Mutating a nanobody against a DUF2283 domain-containing protein

The target was a DUF2283 domain-containing protein from a Chloroflexota bacterium.

Target sequence: MEPVLPLSEDMADAIEVRVNEVGDILYLRFLRAKIATGREFGDWRNLDYDSEGRLIGVELIGLPRGVSLRGLPEADRIREALIAHGPPKLRVEGYEVFHPLNEPAPTV

Starting nanobody sequence: QVQLQESGGGLVQPGGSLRLSCAASGTIISSVSMGWYRQAPGKERELVASISRSGKARYAESVEGRFTISRDNVKNTLYLQMNSLKPEDTAMYYCRDLLGSSWGQGTQVTVSS

Backbone model:
């Protein structure tokens, strides 16, 4: 618990952004909870909710071409979490989210 | 633990068709986003098709209109129907849970006259 901030302790310490090995898909997890429902916003943006209606996760697909956060519920919260917890190659430019393809593992 | 087995590759003439299969165990494929990647010699791996948890498909420009991703939730199997195949489709093809961390052996597709 080193962080320190005076934020509420009912916030999960487990906000996590994970970009897949290829670099083209991310999942943002706000809370460790069972997914009760999922909602698709456009073709490549999925939001996961728990049984109490809290947003607990966000999946973005197609990062090299960019994925817009516009029109998502809680878009500002999602944007701030991606900036704060995203891996170094993740870029957030306004409400557009980008990540390049990662280099494949060495084959030699 | 999730296991994925690709099959259905082979040698085919230009203009031909193949259907790739990806049998899954250890997960329910409708509960995750799934996709097909390919890698040709000397090229980077490329996502050619994906299907979201709700069933929405997306394709790379180079294959749109020719490839169709689908799944059979009863057999827990992901498919890639490849039509109008071109020599540039020659590659090793891999299915994946899109957030997964490892690669399988894949199935080779070779389009050659």
């Amino acid at each position: 618990m080193e962080p320190v901030l005076p934020l509420s302790e009912d916030m999960a310490d487990a906000i996590e952004v994970r970009v897949n090995e290829v670099g083209d898909i991310l999942y943002l997890r706000f809370l460790r909870a069972k997914i009760a429902t999922g909602r698709e916003f456009g073709d490549w943006r999925n939001l996961d909710y728990d049984s109490e209606g809290r947003l607990i996760g966000v999946e973005l697909i197609g990062l090299p071409r960019g994925v817009s956060l516009r029109g998502l519920p809680e878009a500002d919260r999602i944007r701030e979490a991606l900036i704060a917890h995203g891996p170094p190659k993740l870029r957030v430019e306004g409400y557009e989210v980008f990540h390049p393809l990662n280099e494949p593992a060495p084959t030699v | 633990q999730v296991q994925l087995q690709e099959s259905g590759g082979g040698l085919v003439q230009p203009g031909g068709s193949l259907r790739l299969s990806c049998a899954a165990s250890g997960t329910i494929i409708s509960s995750v986003s799934m996709g097909w990647y390919r890698q040709a010699p000397g090229k980077e791996r490329e996502l050619v098709a994906s299907i979201s948890r709700s069933g929405k498909a997306r394709y790379a420009e180079s294959v749109e209109g020719r490839f169709t991703i689908s799944r059979d939730n009863v057999k827990n199997t992901l498919y890639l129907q490849m039509n109008s195949l071109k020599p540039e489709d020659t590659a090793m093809y891999y299915c994946r849970d899109l957030l997964g961390s490892s690669w399988g052996q894949g199935t080779q597709v070779t389009v050659s006259s």

All structures and binding effects were computed with a model, and none was measured.

In round 1, S54G/K56V was predicted to strengthen binding greatly, and the variant became the parent sequence. The starting nanobody could not be placed reliably on the target, but this one could. In CDR2, Val56 rested against target Gly38, Arg39, Glu40 and Asn46, while Gly54 lay lightly against target Ile35, Thr37, Gly38 and Asp48. Smaller side chains may have let the loop approach, although this round did not separate the mutations.

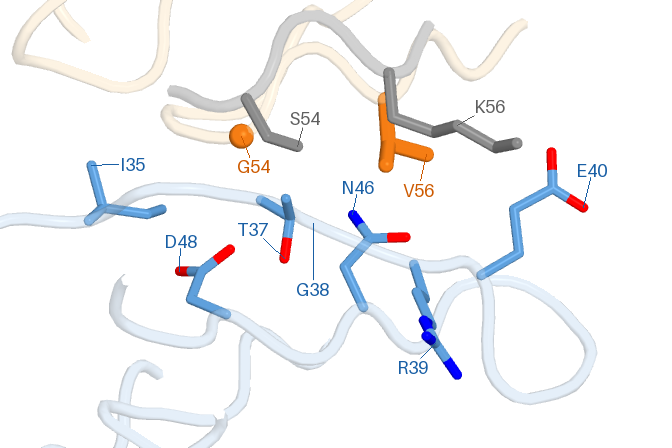
S54G/K56V near target Gly38, Arg39, Glu40 and Asn46, with the old binder laid onto the new pose, old side chains gray, new ones orange and target residues blue. Dashes in these pictures mark polar contacts in a single prediction; the description keeps to bonds found in a majority of the models.

In round 2, placing S50V in the parent sequence shifted predicted binding unfavorably. This CDR2 position traded a faint contact with target Ile61 for packing against target Trp44, while binder Arg58 lost its hydrogen bonds to the backbone of target Gly42 and Arg45. The branched valine may have disturbed the local fit.

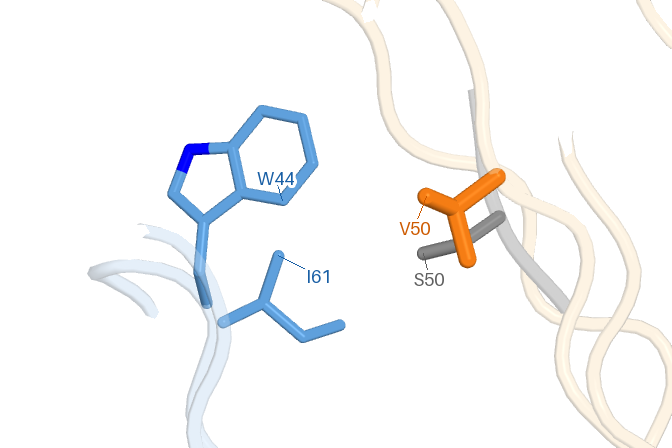
S50V beside target Trp44 and Ile61.

With V56S/Y59I in round 3, binding was expected to decrease. Binder Ser56 only grazed target Glu40, giving up valine's broader packing, and binder Arg58 again lost its bonds to the target backbone. CDR2 position 59 remained marginal to target Trp44, so the contacts pointed toward position 56 without isolating it.

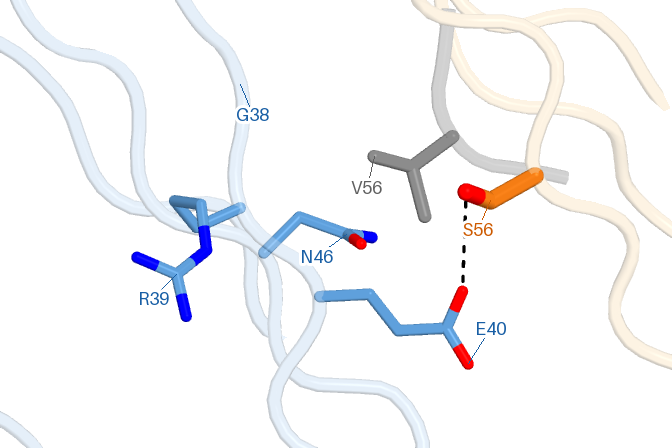
V56S beside target Gly38, Arg39, Glu40 and Asn46.

The prediction for round 4 was that R53A strengthened binding, and it was carried forward. Alanine preserved this CDR2 position's contact with target Ile35, and neighboring Gly54 gained a backbone-to-backbone hydrogen bond with target Gly38. Removing the long arginine plausibly let the loop settle against the target strand.

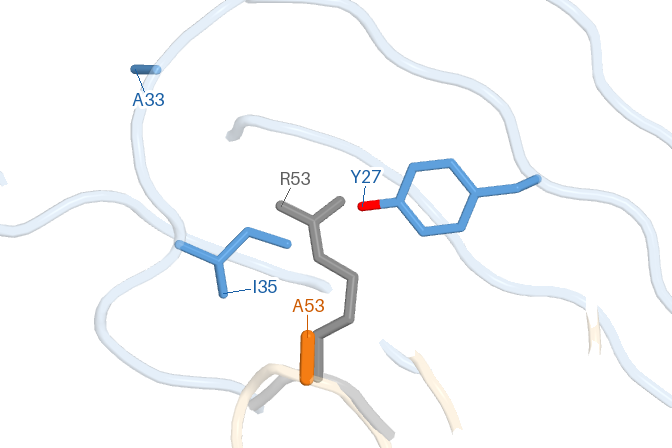
R53A beside target Tyr27, Ala33 and Ile35.

Introducing S33D/A53P in round 5 moved modelled binding sharply downward. In CDR1, Ser33 had hydrogen-bonded to target Glu59, whereas aspartate put a like charge beside it. Binder Pro53 still met target Ile35, but binder Gly54 lost its bond to target Gly38, and binder Val56 left target Asn46. Charge repulsion and proline's backbone constraint could both have contributed.

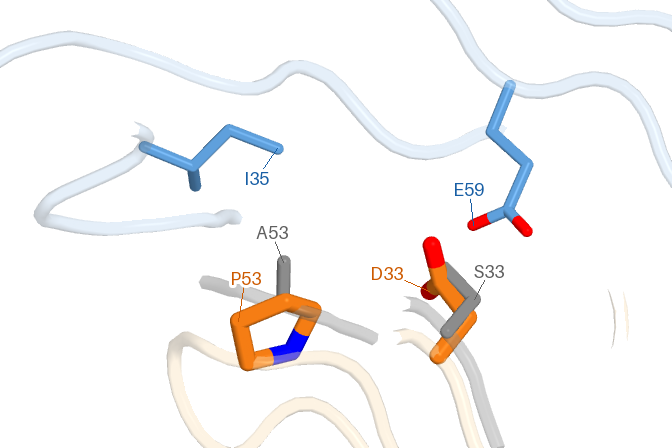
S33D/A53P beside target Ile35 and Glu59.

For S52L/R58L in round 6, expected binding fell far below that of the parent sequence. In CDR2, Leu52 pressed against target Asn46 and Glu59, which serine had only brushed. Leu58 kept arginine's packing with target Glu40 and Trp44, but not its hydrogen bonds to target Gly42, Arg45 and Asn46. The hydrogen bonds of binder Ser33 and Gly54 and the packing of binder Ala53 also disappeared, suggesting a displaced loop.

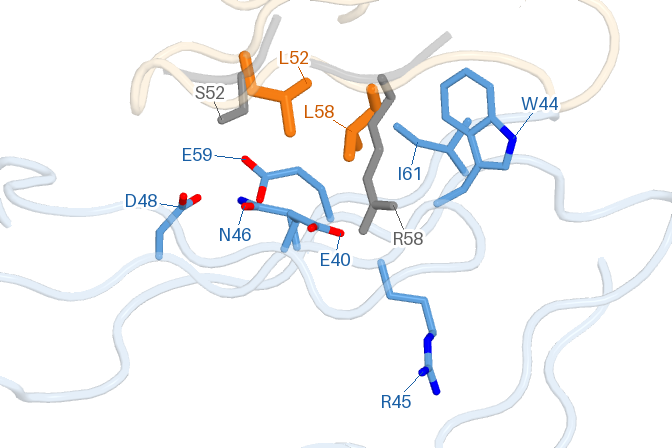
S52L/R58L beside target Glu40, Trp44, Asn46 and Glu59.

In round 7, L99I/S101R was predicted to weaken binding. In CDR3, Ile99 retained leucine's contacts with target Arg18 and Tyr27 but lost Asn20. Binder Arg101, like serine, hardly reached target Glu21 and formed no salt bridge. Either mutation could have been responsible.

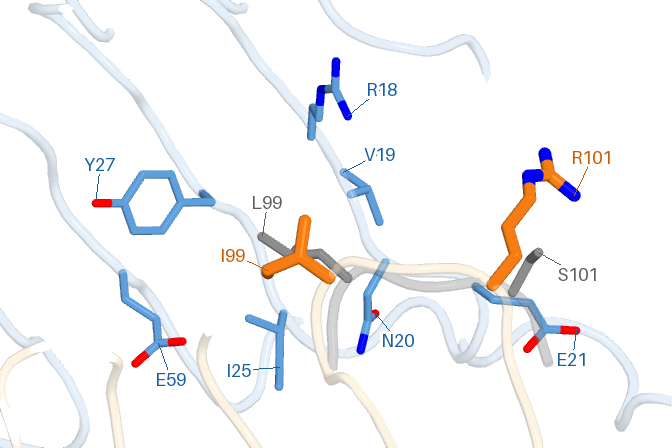
L99I/S101R beside target Arg18, Asn20, Glu21 and Tyr27.

Placing S33T/Y59R in the parent sequence in round 8 lowered computed binding. Binder Thr33 kept the hydrogen bond to target Glu59 and added packing there, while binder position 59 still only skimmed target Trp44. These contacts did not explain the decline.

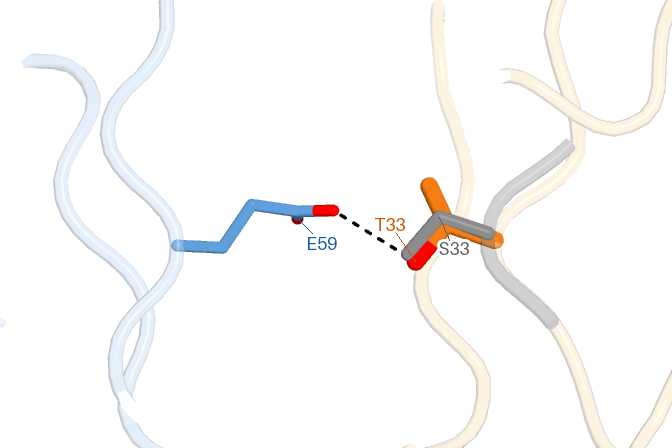
S33T beside target Glu59.

With R96K in round 9, binding was expected to increase, and the mutation joined the parent sequence. In CDR3, Arg96 had made little contact with target Glu21 and Val22, whereas Lys96 formed a salt bridge with Glu21. Both residues are positive, so the gain probably came from better placement of the charge, despite binder Leu99 losing its packing with target Asn20.

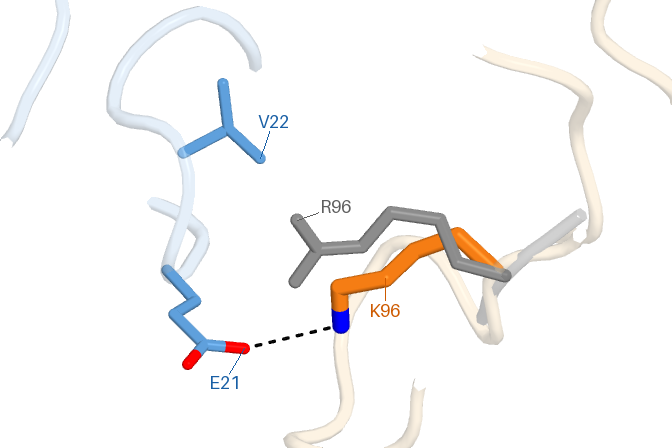
R96K beside target Glu21 and Val22.

The prediction for S52K/K96R in round 10 was much weaker binding. The nanobody no longer had a reliable placement, so its new contacts could not be read. Because an earlier parent sequence had docked with Arg96, the likely cause was binder Lys52, perhaps too long for serine's space near target Asn46, Asp48 and Glu59.

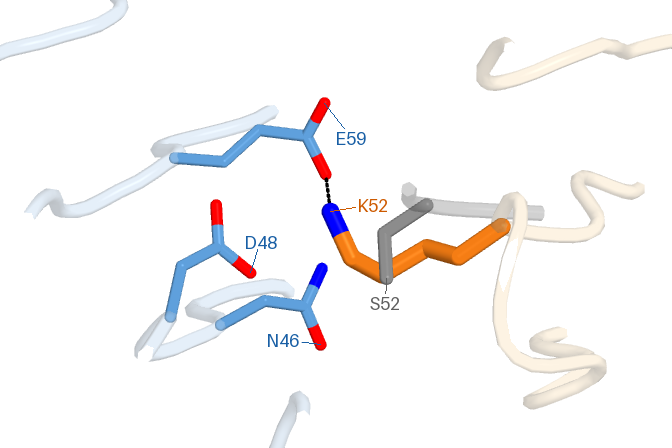
S52K with target Asn46, Asp48 and Glu59.

In round 11, R58G left predicted binding about where it was and was not kept. Glycine gave up arginine's hydrogen bonds and its packing with target Glu40 and Trp44. In the binder framework, Leu47 now leaned against target Trp44, while binder Arg45 lost target Pro104. The new contact may have compensated, or Arg58 may have contributed less than its bonds suggested.

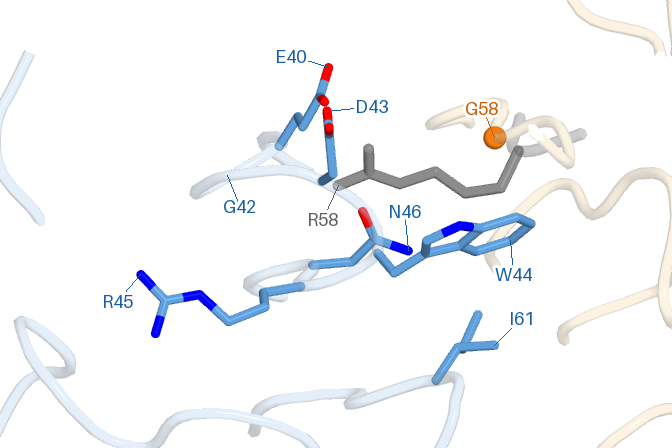
R58G beside target Glu40, Gly42, Trp44, Arg45 and Asn46.

With V56K in round 12, binding was expected to drop steeply. The restored binder lysine lay against target Gly38 and Glu40 but lacked valine's contacts with Arg39 and Asn46. This reversal isolated position 56, where a compact hydrophobic side chain apparently fitted better than a flexible, charged one.

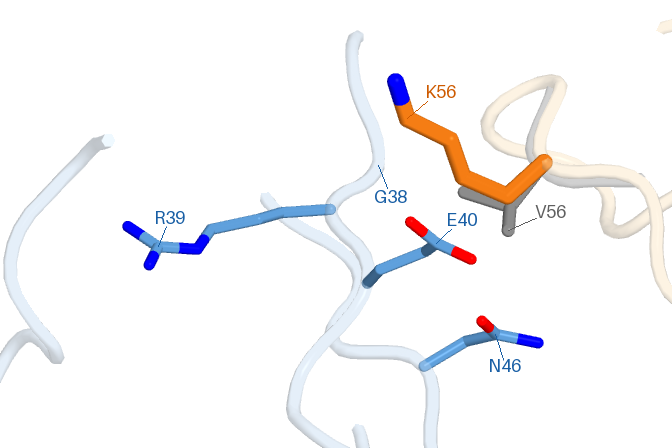
V56K beside target Gly38, Arg39, Glu40 and Asn46.

In round 13, A53R was predicted to weaken binding, in agreement with round 4. Binder Arg53 kept the contact with target Ile35 and even added a hydrogen bond to target Tyr27. The contacts alone did not explain the loss, although confining a long, charged side chain can cost more than one bond returns.

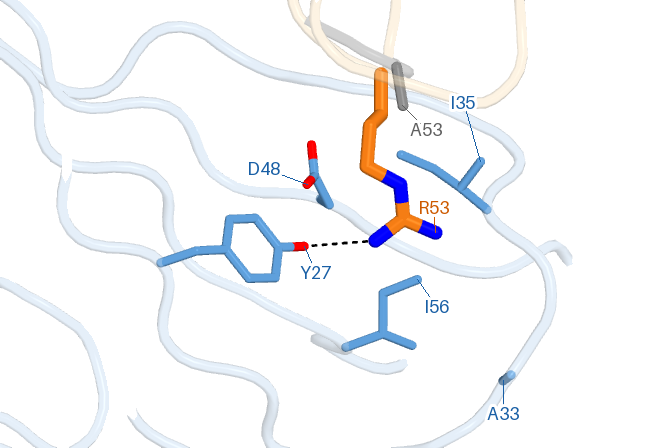
A53R beside target Tyr27, Ile35 and Asp48.

Placing S101E in the parent sequence in round 14 left modelled binding roughly unchanged, and it was not retained. Binder Glu101, like serine, scarcely met target Glu21, so the like charges probably stayed far enough apart to matter little.

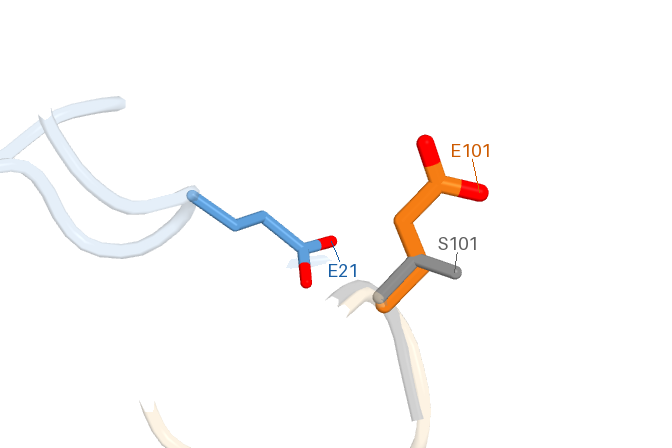
S101E beside target Glu21.

For L98W in round 15, expected binding decreased greatly. In CDR3, Leu98 had nestled against target Ile25 and made a backbone hydrogen bond to target Asn20. Tryptophan spread across target Arg18, Asn20, Ile25 and Tyr27, but that bond vanished and binder Leu99 lost its packing with Tyr27. The large ring seemed to gain contacts at the expense of the loop's fit.

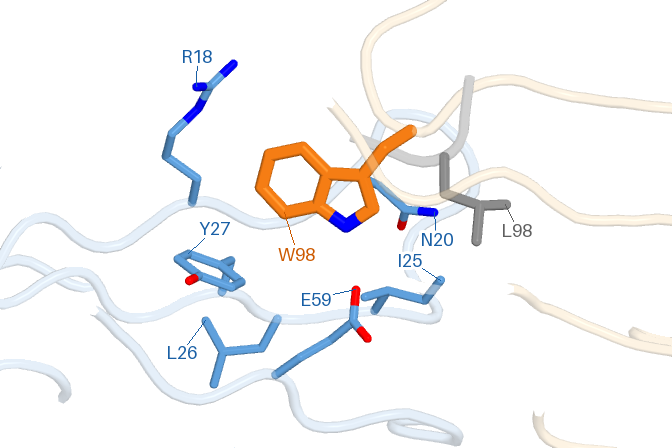
L98W beside target Arg18, Asn20, Ile25 and Tyr27.

The prediction for round 16 was that S52R weakened binding greatly. Unlike serine, binder Arg52 formed salt bridges with target Asp48 and Glu59 and pressed against Asn46 and Glu59. However, binder Gly54 lost its bond to target Gly38, and binder Val56 lost target Asn46. As in the leucine and lysine variants, bulk here probably unseated CDR2, and complementary charge did not compensate.

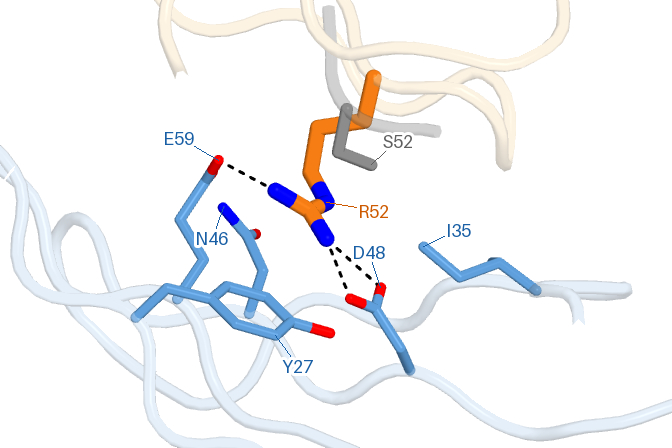
S52R beside target Asn46, Asp48 and Glu59.

Introducing G54S/V56S in round 17 shifted computed binding unfavorably. Binder Ser54 contacted target Gly38 without glycine's backbone hydrogen bond. Binder Ser56 hydrogen-bonded to target Glu40, but its packing narrowed to that residue. Either loss could have outweighed the new bond.

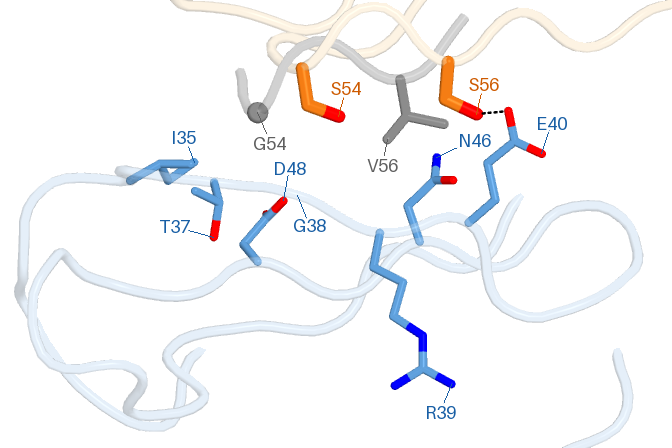
G54S/V56S beside target Gly38, Arg39, Glu40 and Asn46.

With Y59I/S101L in round 18, binding was expected to increase, and both mutations were kept. Binder Leu101 packed against target Glu21, which serine had only grazed, while binder Ile59 stayed as peripheral to target Trp44 as tyrosine had been. The new packing was a plausible explanation, but neither mutation was tested alone.

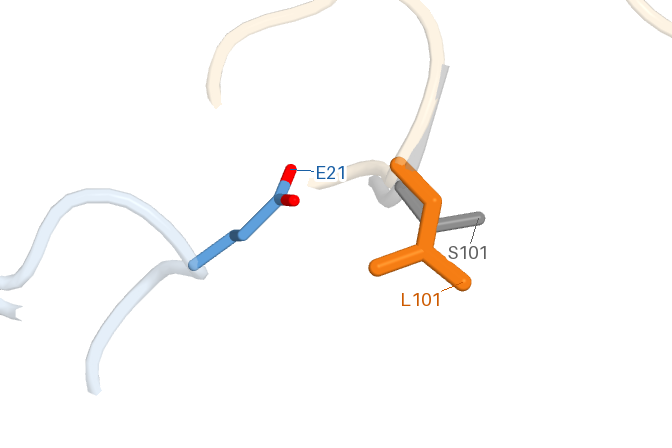
S101L beside target Glu21.

The best design overall carried R53A/S54G/K56V/Y59I/R96K/S101L. It had a confidently modelled interface and was predicted to bind far better than the start.

Final nanobody sequence: QVQLQESGGGLVQPGGSLRLSCAASGTIISSVSMGWYRQAPGKERELVASISAGGVARIAESVEGRFTISRDNVKNTLYLQMNSLKPEDTAMYYCKDLLGLSWGQGTQVTVSS

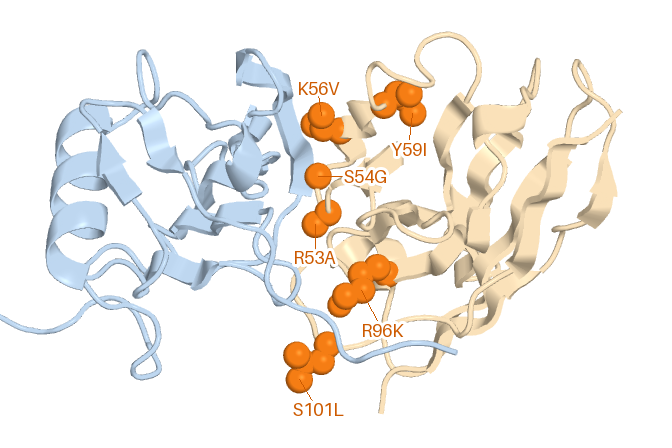
The whole final complex, with the target pale blue, the binder pale orange and side chains that differ from the start as orange spheres.

Against this target, the predictions favored a compact CDR2: a small serine at 52, alanine at 53 against target Ile35, glycine at 54 bonded to the backbone of target Gly38, and valine at 56 against target Gly38, Arg39 and Asn46. Binder Arg58 was well connected but replaceable by glycine. In CDR1, they favored Ser33 as a hydrogen-bond partner for target Glu59.

In CDR3, the predictions favored Lys96 paired with target Glu21, leucines at 98 and 99 against target Ile25 and Tyr27 with backbone hydrogen bonds to Asn20 and Arg18, and possibly leucine at 101. Untested framework residues completed the interface, with binder Tyr37 at target Val22 and Asp24, binder Trp103 at target Glu21 and Val22, and binder Glu44 at target Leu101.

The predictions disfavored bulk at binder position 52, arginine at 53, lysine at 56, valine at 50, tryptophan at 98 and probably negative charge at 33. Added side-chain contacts did not pay when they came at the cost of hydrogen bonds to the backbone.